# Designing an antibody Fv against an ArsR family regulator

The target is a DNA-binding transcriptional regulator of the ArsR family, from Actinomycetes.

Target sequence: MAAVSTRMPGEREVVDTADVFGLLADPGRLRLLVALLEGEMCVCDLAAVTGLSESSTSHALRLLRAHRVVSVRRHGRIAYYRLDDAHVRMLLDLAFAHTEHTDAIHPEGHCRGGNGDG

Starting Fv, numbered sequentially along each chain: VH: QVQLVQSGAEVKKPGASVKVSCKASGYTFTRSFIHWVRQAPGQGLEWMGWIYPYNGVTNYAQKFQGRVTMTRDTSISTAYMELSRLRSDDTAVYYCARVFVGFDASGVGAFYYWGQGTLVTVSS VL: DIQMTQSPSSLSASVGDRVTITCRASQSIDDYLNWYQQKPGKAPKLLIYAADRLKSGVPSRFSGSGSGTDFTLTISSLQPEDFATYYCQQSYGGRFTFGQGTKVEIK

Predicted complex (target, then binder):
């Protein structure tokens, strides 16, 4: 017999869930996460692709690691970061798909790409 | 549907340079890395590096450092790979590729999307 | 750099045969290993990712196994369309290398 219990989330679960969305609300952290969808990366490559300093990148990665969004492994002297949570990928894909639909109807120029900034 | 369409075959002399283009469609160009992989006739695949089209940051395989330049033009969703000081052993098919980012494939680094390849022939 | 060594470099087989191809990494790469099929004049096609995960649309006769340094691609019953060259590729640490390839030919 499957016991059907209440499905109301507890206070801790609500707070933890809200903290995850808070982590995703920062453009710098989002860029780090997008890069990590492509594969493991060292701090220097992540800093380069996000445009952050290495110290700012390390700080952001430490925060993401503390919430188990990313994990780290070391090989020799180099630390490599990777996504620890496949659901972050799914959330990012959904969010960017929504933004693309908004851009597709967006009246920015007379057609998309009309301003030439490319 | 993601497509990567490359420029046509090229014939070059030793010492020249070649620039191969890769036009992307079916996704947001700036969001994903473009990788370049080559294959000499009768030989295996060799990774050359990647470019991040958002800001043009590159990472080159050590073998190609100093000879390869990867660039992009975001206004036409096109990546470029330029190889200089060509030698006869640079004769190869050059591919652009993207990694697969699927449900359980995030962070795996597997190449699912490939251009059709560009043959570059370097003849003395 | 991580070296990937495939074995054998070529093999001859008949339709219906079980084919096994191995790939060895010069150091542990966990499950960061992918397998490709390539036919003459065509770009490589992804078969297996993360050592043992079958790409959607690839026939179930293909399977992958292994972790660490030793990996295997198996074709349980070889079909006419499976005569091709097969490559392993590691993606460990953000630098990529391929095995030398294994050509599967008709006997």
């Amino acid at each position: 017999m499957a016991a059907v219990s209440t499905r109301m989330p507890g206070e801790r679960e609500v707070v933890d869930t809200a903290d995850v969305f808070g982590l995703l609300a920062d453009p710098g952290r989002l860029r780090l996460l997008v890069a990590l969808l492509e594969g493991e990366m060292c701090v220097c490559d992540l800093a380069a692709v996000t445009g952050l300093s290495e110290s700012s990148t390390s700080h952001a990665l430490r925060l993401l690691r503390a919430h188990r969004v990313v994990s780290v492994r070391r090989h020799g002297r180099i630390a490599y970061y990777r996504l620890d949570d496949a659901h972050v990928r799914m959330l990012l894909d959904l969010a960017f798909a929504h933004t693309e639909h908004t851009d597709a109807i967006h009246p920015e120029g007379h057609c998309r790409g009309g301003n030439g900034d490319g | 549907q993601v497509q990567l369409v490359q420029s046509g075959a090229e014939v070059k002399k030793p010492g020249a340079s070649v620039k191969v283009s890769c036009k992307a469609s079916g996704y947001t160009f700036t969001r994903s890395f473009i990788h370049w992989v080559r294959q000499a006739p009768g030989q295996g695949l060799e990774w050359m590096g990647w470019i991040y089209p958002y800001n043009g940051v590159t990472n080159y395989a050590q073998k190609f450092q100093g000879r390869v330049t990867m660039t992009r033009d975001t206004s036409i969703s096109t990546a470029y790979m330029e190889l200089s000081r060509l030698r006869s052993d640079d004769t190869a098919v050059y591919y652009c590729a993207r990694v697969f980012v699927g449900f359980d494939a995030s962070g795996v680094g597997a190449f699912y999307y490939w251009g059709q390849g560009t043959l570059v022939t370097v003849s003395s | 750099d991580i070296q990937m060594t495939q074995s054998p470099s070529s093999l001859s087989a008949s339709v219906g045969d079980r084919v096994t191809i191995t790939c060895r990494a010069s150091q542990s790469i966990d499950d960061y290993l992918n397998w490709y099929q390539q036919k003459p004049g065509k770009a490589p096609k992804l078969l297996i990712y993360a050592a043992d995960r079958l790409k959607s649309g690839v026939p179930s006769r293909f399977s992958g196994s292994g972790s660490g340094t030793d990996f295997t691609l198996t074709i349980s019953s070889l079909q006419p369309e499976d005569f091709a060259t097969y490559y392993c590729q590691q993606s460990y640490g953000g630098r990529f290398t391929f095995g030398q390839g294994t050509k599967v030919e008709i006997k």

Every structure and effect described here comes from prediction rather than measurement.

## 1. VH S106A and VL Y32R

With VH S106A and VL Y32R, the predicted hold on the target tightens. In CDR-L1, Y32 hydrogen-bonds to target E40 and R82. Arginine instead forms a salt bridge with E40, which may outweigh its proximity to the positive R82. In CDR-H3, alanine rests against target R89 as serine does, and the VH F33 backbone gains a hydrogen bond to target E38. The substitutions share the credit, and this variant becomes the template.

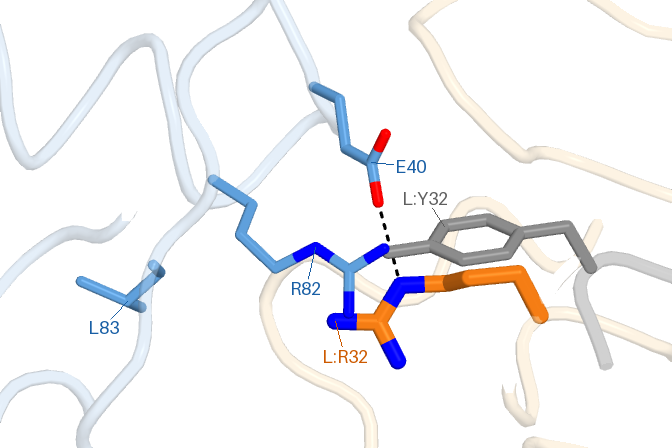
VL Y32R near target E40, R82 and L83, with the old side chain gray, the new one orange and target residues blue. Here and below, any dashes link polar atoms that lie close in one sampled model; only those that persist from model to model count as bonds in the text.

## 2. VH G102P

Against the template, VH G102P likely wins on binding. This CDR-H3 glycine has no stable contact, and proline only grazes target R89, but the pose shifts. VH T28 gains a hydrogen bond to target E100, VH R98 a salt bridge with target E38, and VH F103 contact with R89. The VH G107 backbone bond to target L37 and the VL D30 salt bridge with target R82 are lost. Proline restricts the backbone, so the benefit may come from loop shape. The template now includes P102.

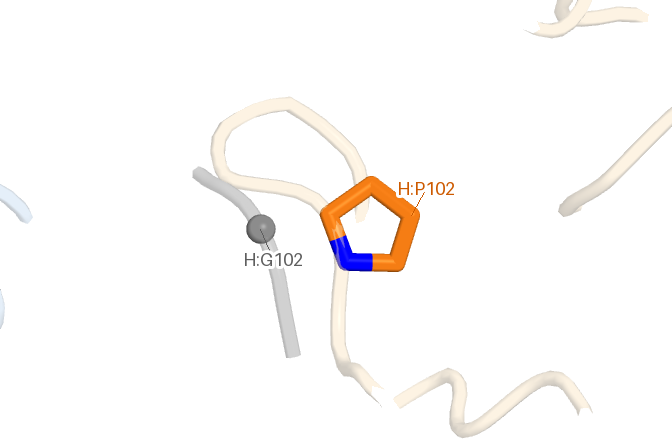
VH G102P, with the old binder laid onto the new pose and no target residue close enough to draw.

## 3. VH S32Y

VH S32Y greatly weakens the predicted association. In CDR-H1, S32 hydrogen-bonds to target E38, whereas the tyrosine variant cannot be placed reliably on the target. Both residues carry a hydroxyl, but tyrosine holds it beyond a bulky ring, probably too far out for this acid. Serine stays.

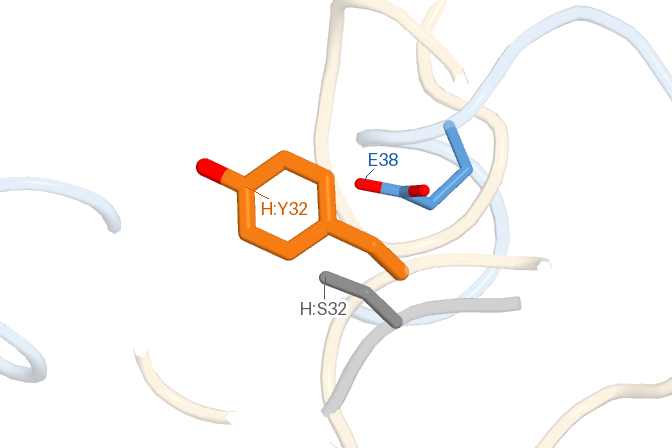
VH S32Y beside target E38, with the variant laid onto the template's pose.

## 4. VH V57M and VL R32W

For VH V57M with VL R32W, computed binding deteriorates sharply. V57 in CDR-H2 lies against target A48 and V49, while VL R32 pairs with target E40 despite the nearby target R73 and R82. No dependable pose emerges for the variant. Tryptophan cannot form the salt bridge, and methionine may be too long for the small hydrophobic patch. Either could be responsible, and neither is kept.

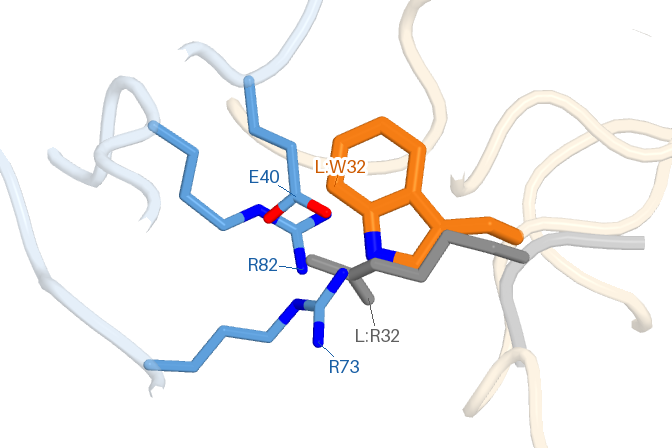
VL R32W near target E40, R73 and R82.

## 5. VH G107N

The VH G107N variant's predicted affinity is far lower than the template's. G107 in CDR-H3 makes a backbone-to-backbone hydrogen bond with target E40. Asparagine instead contacts target G39 and R82 and bonds to the target L83 backbone. VH V99, V101 and P102 also gain contacts, but the VH R98 salt bridge with target E38 disappears, as do the contacts of VH A106 with target D84 and VL Q27 with target H75. The added side chain apparently reseats the loop at a net cost, so glycine remains.

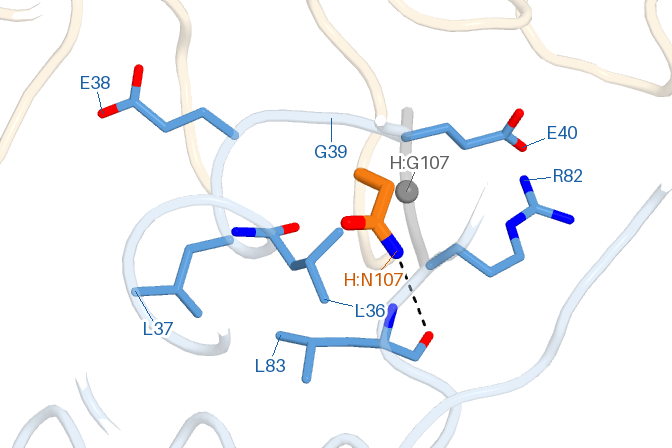
VH G107N beside target residues L36 to E40, R82 and L83.

## 6. VH Y52N and VL D30E

With VH Y52N and VL D30E, the modelled hold loosens greatly. Y52 in CDR-H2 covers target V49, and D30 in CDR-L1 forms a salt bridge with target R73. The variant's pose is uncertain. Asparagine offers valine little nonpolar surface, while glutamate keeps the charge but changes its reach. The two effects cannot be separated, and the template stands.

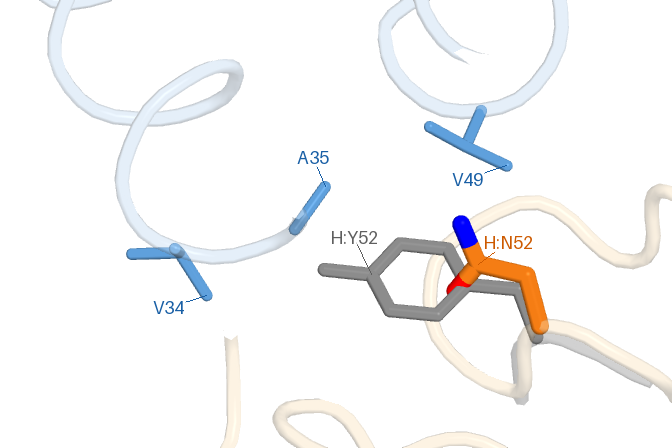
VH Y52N near target V34, A35 and V49, with the variant laid onto the template's pose.

## 7. VH N55S

Against the template, VH N55S likely loses heavily on binding. N55 in CDR-H2 hydrogen-bonds to the backbone of target A48 and V49, and with serine no credible pose is found. Serine is polar too, but it is shorter and probably cannot reproduce the amide's bonds. Asparagine is retained.

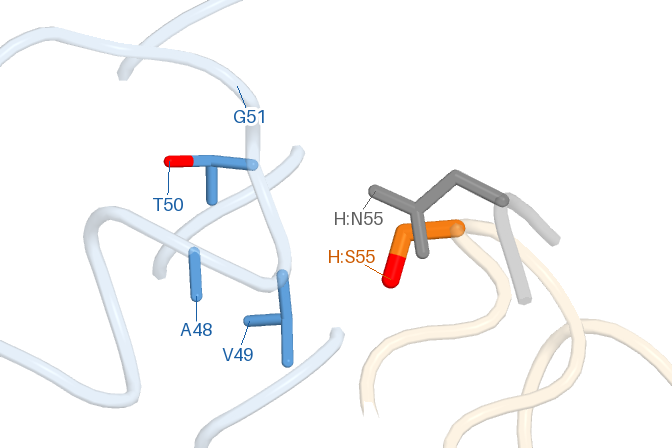
VH N55S beside target A48, V49, T50 and G51, with the variant laid onto the template's pose.

## 8. VH F33M and VH V99Y

Together, VH F33M and V99Y severely weaken the computed association. F33 in CDR-H1 sits against target E38, M41 and V49, while V99 in CDR-H3 just brushes E38. The variant has no well-defined placement. Flexible methionine may fill the space less well than a flat ring, or tyrosine may crowd E38. Both substitutions are dropped.

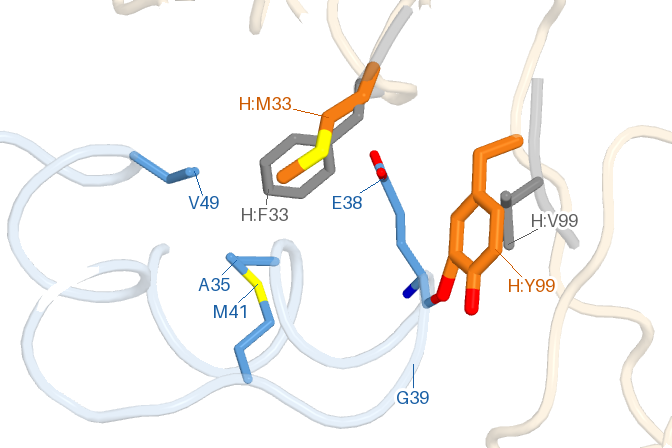
VH F33M and V99Y near target A35, E38, G39, M41 and V49.

## 9. VH Y27D and VL G94E

For VH Y27D with VL G94E, predicted binding falls steeply. VH Y27 has no persistent target contact, and G94 in CDR-L3 lightly touches target E40. The variant yields no trustworthy pose. Glutamate near E40 could be repelled, while losing the tyrosine could unsettle CDR-H1 from within. The template is unchanged.

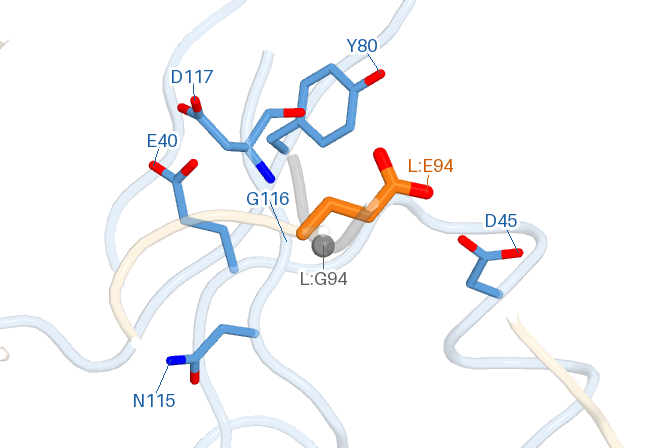
VL G94E near target E40, D45 and Y80.

## 10. VL Y92R

The VL Y92R variant's affinity is expected to be much lower. Y92 in CDR-L3 hydrogen-bonds to target R73 and lies against both R73 and target H75. With arginine, the complex cannot be modelled with confidence. Another positive charge beside R73, where VL R32 already sits, is a plausible cause. Arginine is rejected.

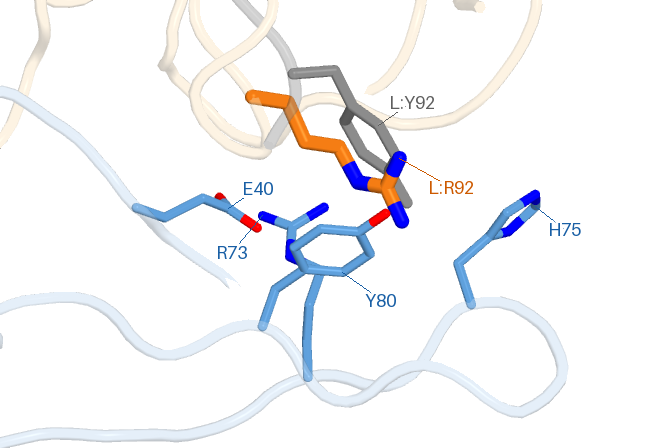
VL Y92R near target E40, R73, H75 and Y80.

## 11. VH N55L and VH F103L

With VH N55L and F103L, the predicted hold slackens drastically, leaving no reliable pose. Leucine resembles N55 in size but cannot make its side-chain hydrogen bonds to the backbone of target A48 and V49. In CDR-H3, leucine also removes the F103 ring that meets target R89 and M90. The first change could suffice, given the serine result, so the effect of F103L is unknown. Neither is adopted.

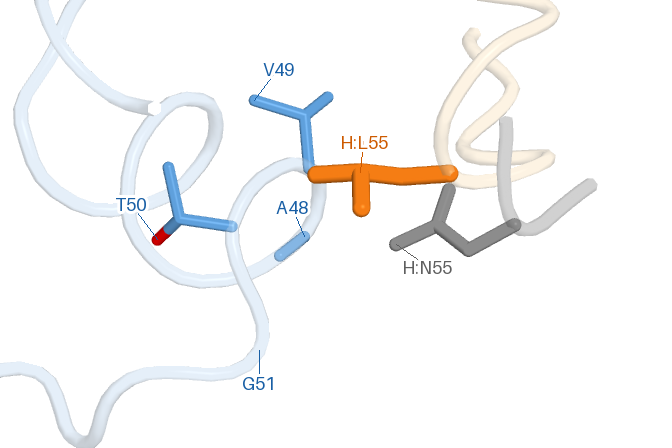
VH N55L beside target A48, V49, T50 and G51, with the variant laid onto the template's pose.

## 12. VH R31K

Against the template, VH R31K likely loses on binding by a wide margin. In CDR-H1, lysine keeps both the positive charge and arginine's contact with target F96. Elsewhere, the salt bridge between VH R98 and target E38 is lost. Arginine's flat guanidinium group may help seat the binder, though the local contacts do not explain so large an effect. VH R31 stays.

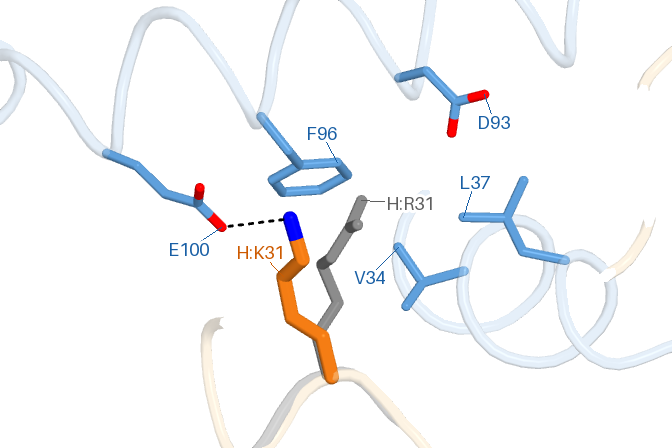
VH R31K near target V34, L37, D93, F96 and E100.

## 13. VH Y27K and VH Y54N

The pair VH Y27K and Y54N weakens the modelled association. Neither residue at VH 27 has a lasting target contact, and in CDR-H2 asparagine gives up Y54's light touch on target R31 and V49. The pose shifts, with VH V99, V101 and P102 gaining contacts. However, VH T28, R98 and A106 lose theirs with target E100, E38 and D84, respectively. One or both tyrosines may help position the binder, and both are retained.

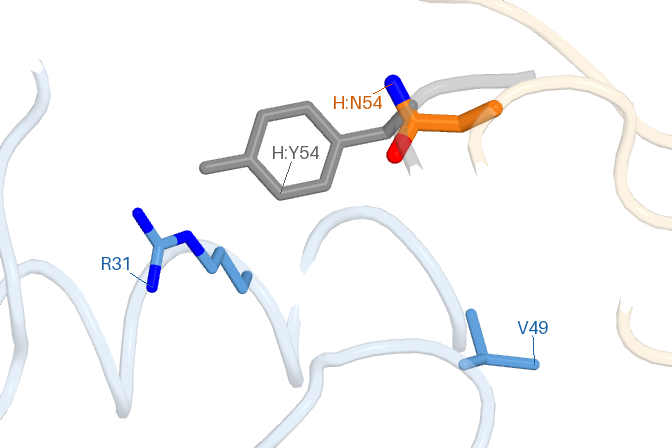
VH Y54N near target R31 and V49.

## 14. VL D30S

For VL D30S, computed binding deteriorates greatly, and the pose becomes uncertain. Neutral serine cannot replace the salt bridge from D30 to target R73. This single substitution suggests that the acid matters, although the earlier glutamate variant, which also carries VH Y52N, leaves open whether a longer acid would serve. Aspartate remains.

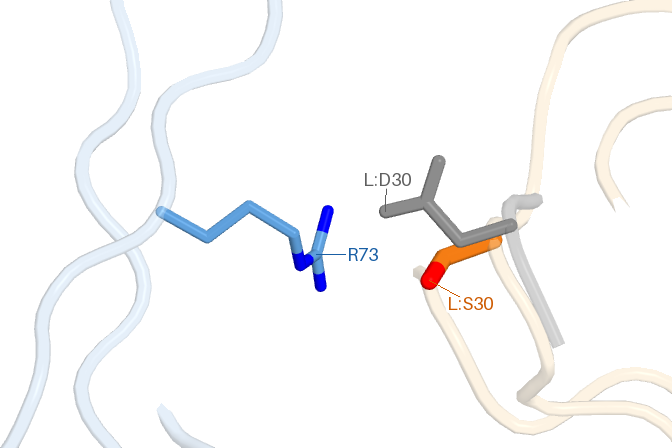
VL D30S beside target R73, with the variant laid onto the template's pose.

## 15. VH W50A and VH N55F

With VH W50A and N55F, predicted affinity is far below the template's. W50 in CDR-H2 spans target M41, D45 and V49, a surface that alanine is too small to cover. Phenylalanine, like leucine, lacks the amide that bonds to the backbone of target A48 and V49. No convincing pose results, and either loss could be the reason. The pair is discarded.

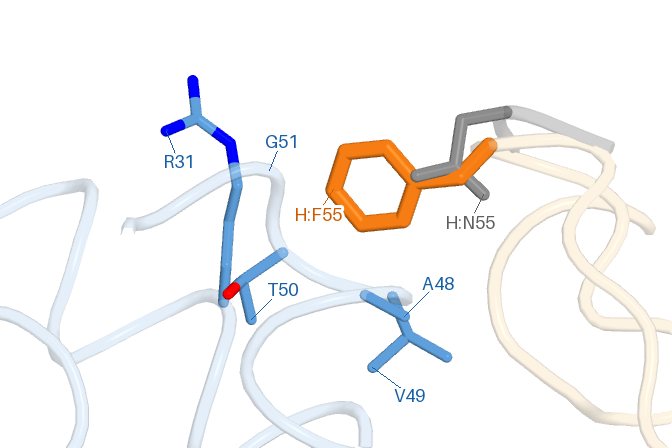
VH N55F near target R31, A48, V49, T50 and G51, with the variant laid onto the template's pose.

## 16. VH G109N and VL Y92M

With VH G109N and VL Y92M, the predicted hold tightens. G109 in CDR-H3 has no regular contact, whereas asparagine hydrogen-bonds to the target E38 backbone and rests against target G39. VL M92 gives up tyrosine's contacts with target R73 but still meets target H75, without adding the charge that arginine does. VH Y54 and V99 settle against target R31 and E38, respectively. Contacts from VH W50 to target M41, VH N59 to target D45 and VL Q27 to H75 are lost. The new backbone bond may drive the gain, but neither substitution is tested alone. Both are carried forward.

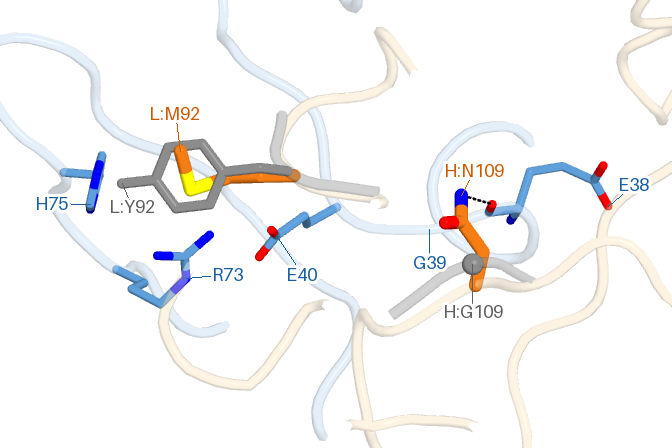
VL Y92M and VH G109N near target E38, G39, E40, R73 and H75, with the old binder laid onto the new pose.

## The final design and what the target favors

The best design combines VH G102P, S106A and G109N with VL Y32R and Y92M. Its interface is modelled confidently, and its predicted binding is far stronger than that of the starting Fv.

Final Fv: VH: QVQLVQSGAEVKKPGASVKVSCKASGYTFTRSFIHWVRQAPGQGLEWMGWIYPYNGVTNYAQKFQGRVTMTRDTSISTAYMELSRLRSDDTAVYYCARVFVPFDAAGVNAFYYWGQGTLVTVSS VL: DIQMTQSPSSLSASVGDRVTITCRASQSIDDRLNWYQQKPGKAPKLLIYAADRLKSGVPSRFSGSGSGTDFTLTISSLQPEDFATYYCQQSMGGRFTFGQGTKVEIK

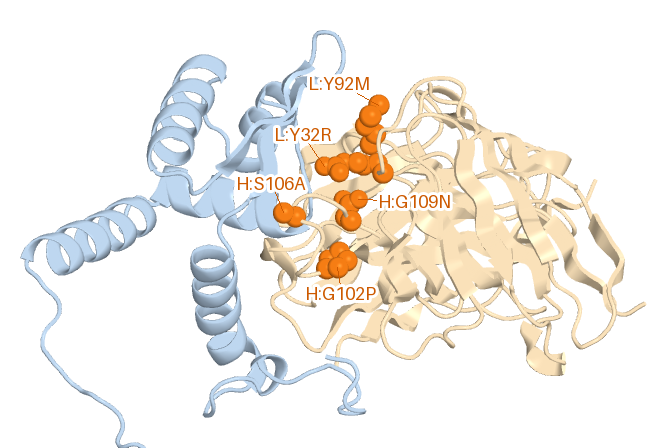
The final complex, with the target pale blue, the binder pale orange and side chains that differ from the start as orange spheres.

The predictions favor a binder that surrounds target E38, using a small hydroxyl at VH 32, a positive charge at VH 98 and an amide at VH 109. Target E40 takes arginine at VL 32 and a backbone bond from glycine at VH 107. Target R73 pairs with aspartate at VL 30, while target F96 and E100 meet arginine at VH 31.

Around target V49, the favored arrangement is aromatic cover from VH F33, W50 and Y52, with compact VH V57 alongside and VH N55 bonding to the target backbone. Proline suits VH 102, apparently by shaping CDR-H3, and an uncharged side chain at VL 92 suits target H75.

The predictions argue against bulk at VH 32, asparagine at VH 107, a positive charge at VL 92 and loss of the acid at VL 30. They also discourage seemingly mild exchanges, such as lysine for VH R31 or serine for VH N55, where polarity or charge alone appears insufficient without the matching shape.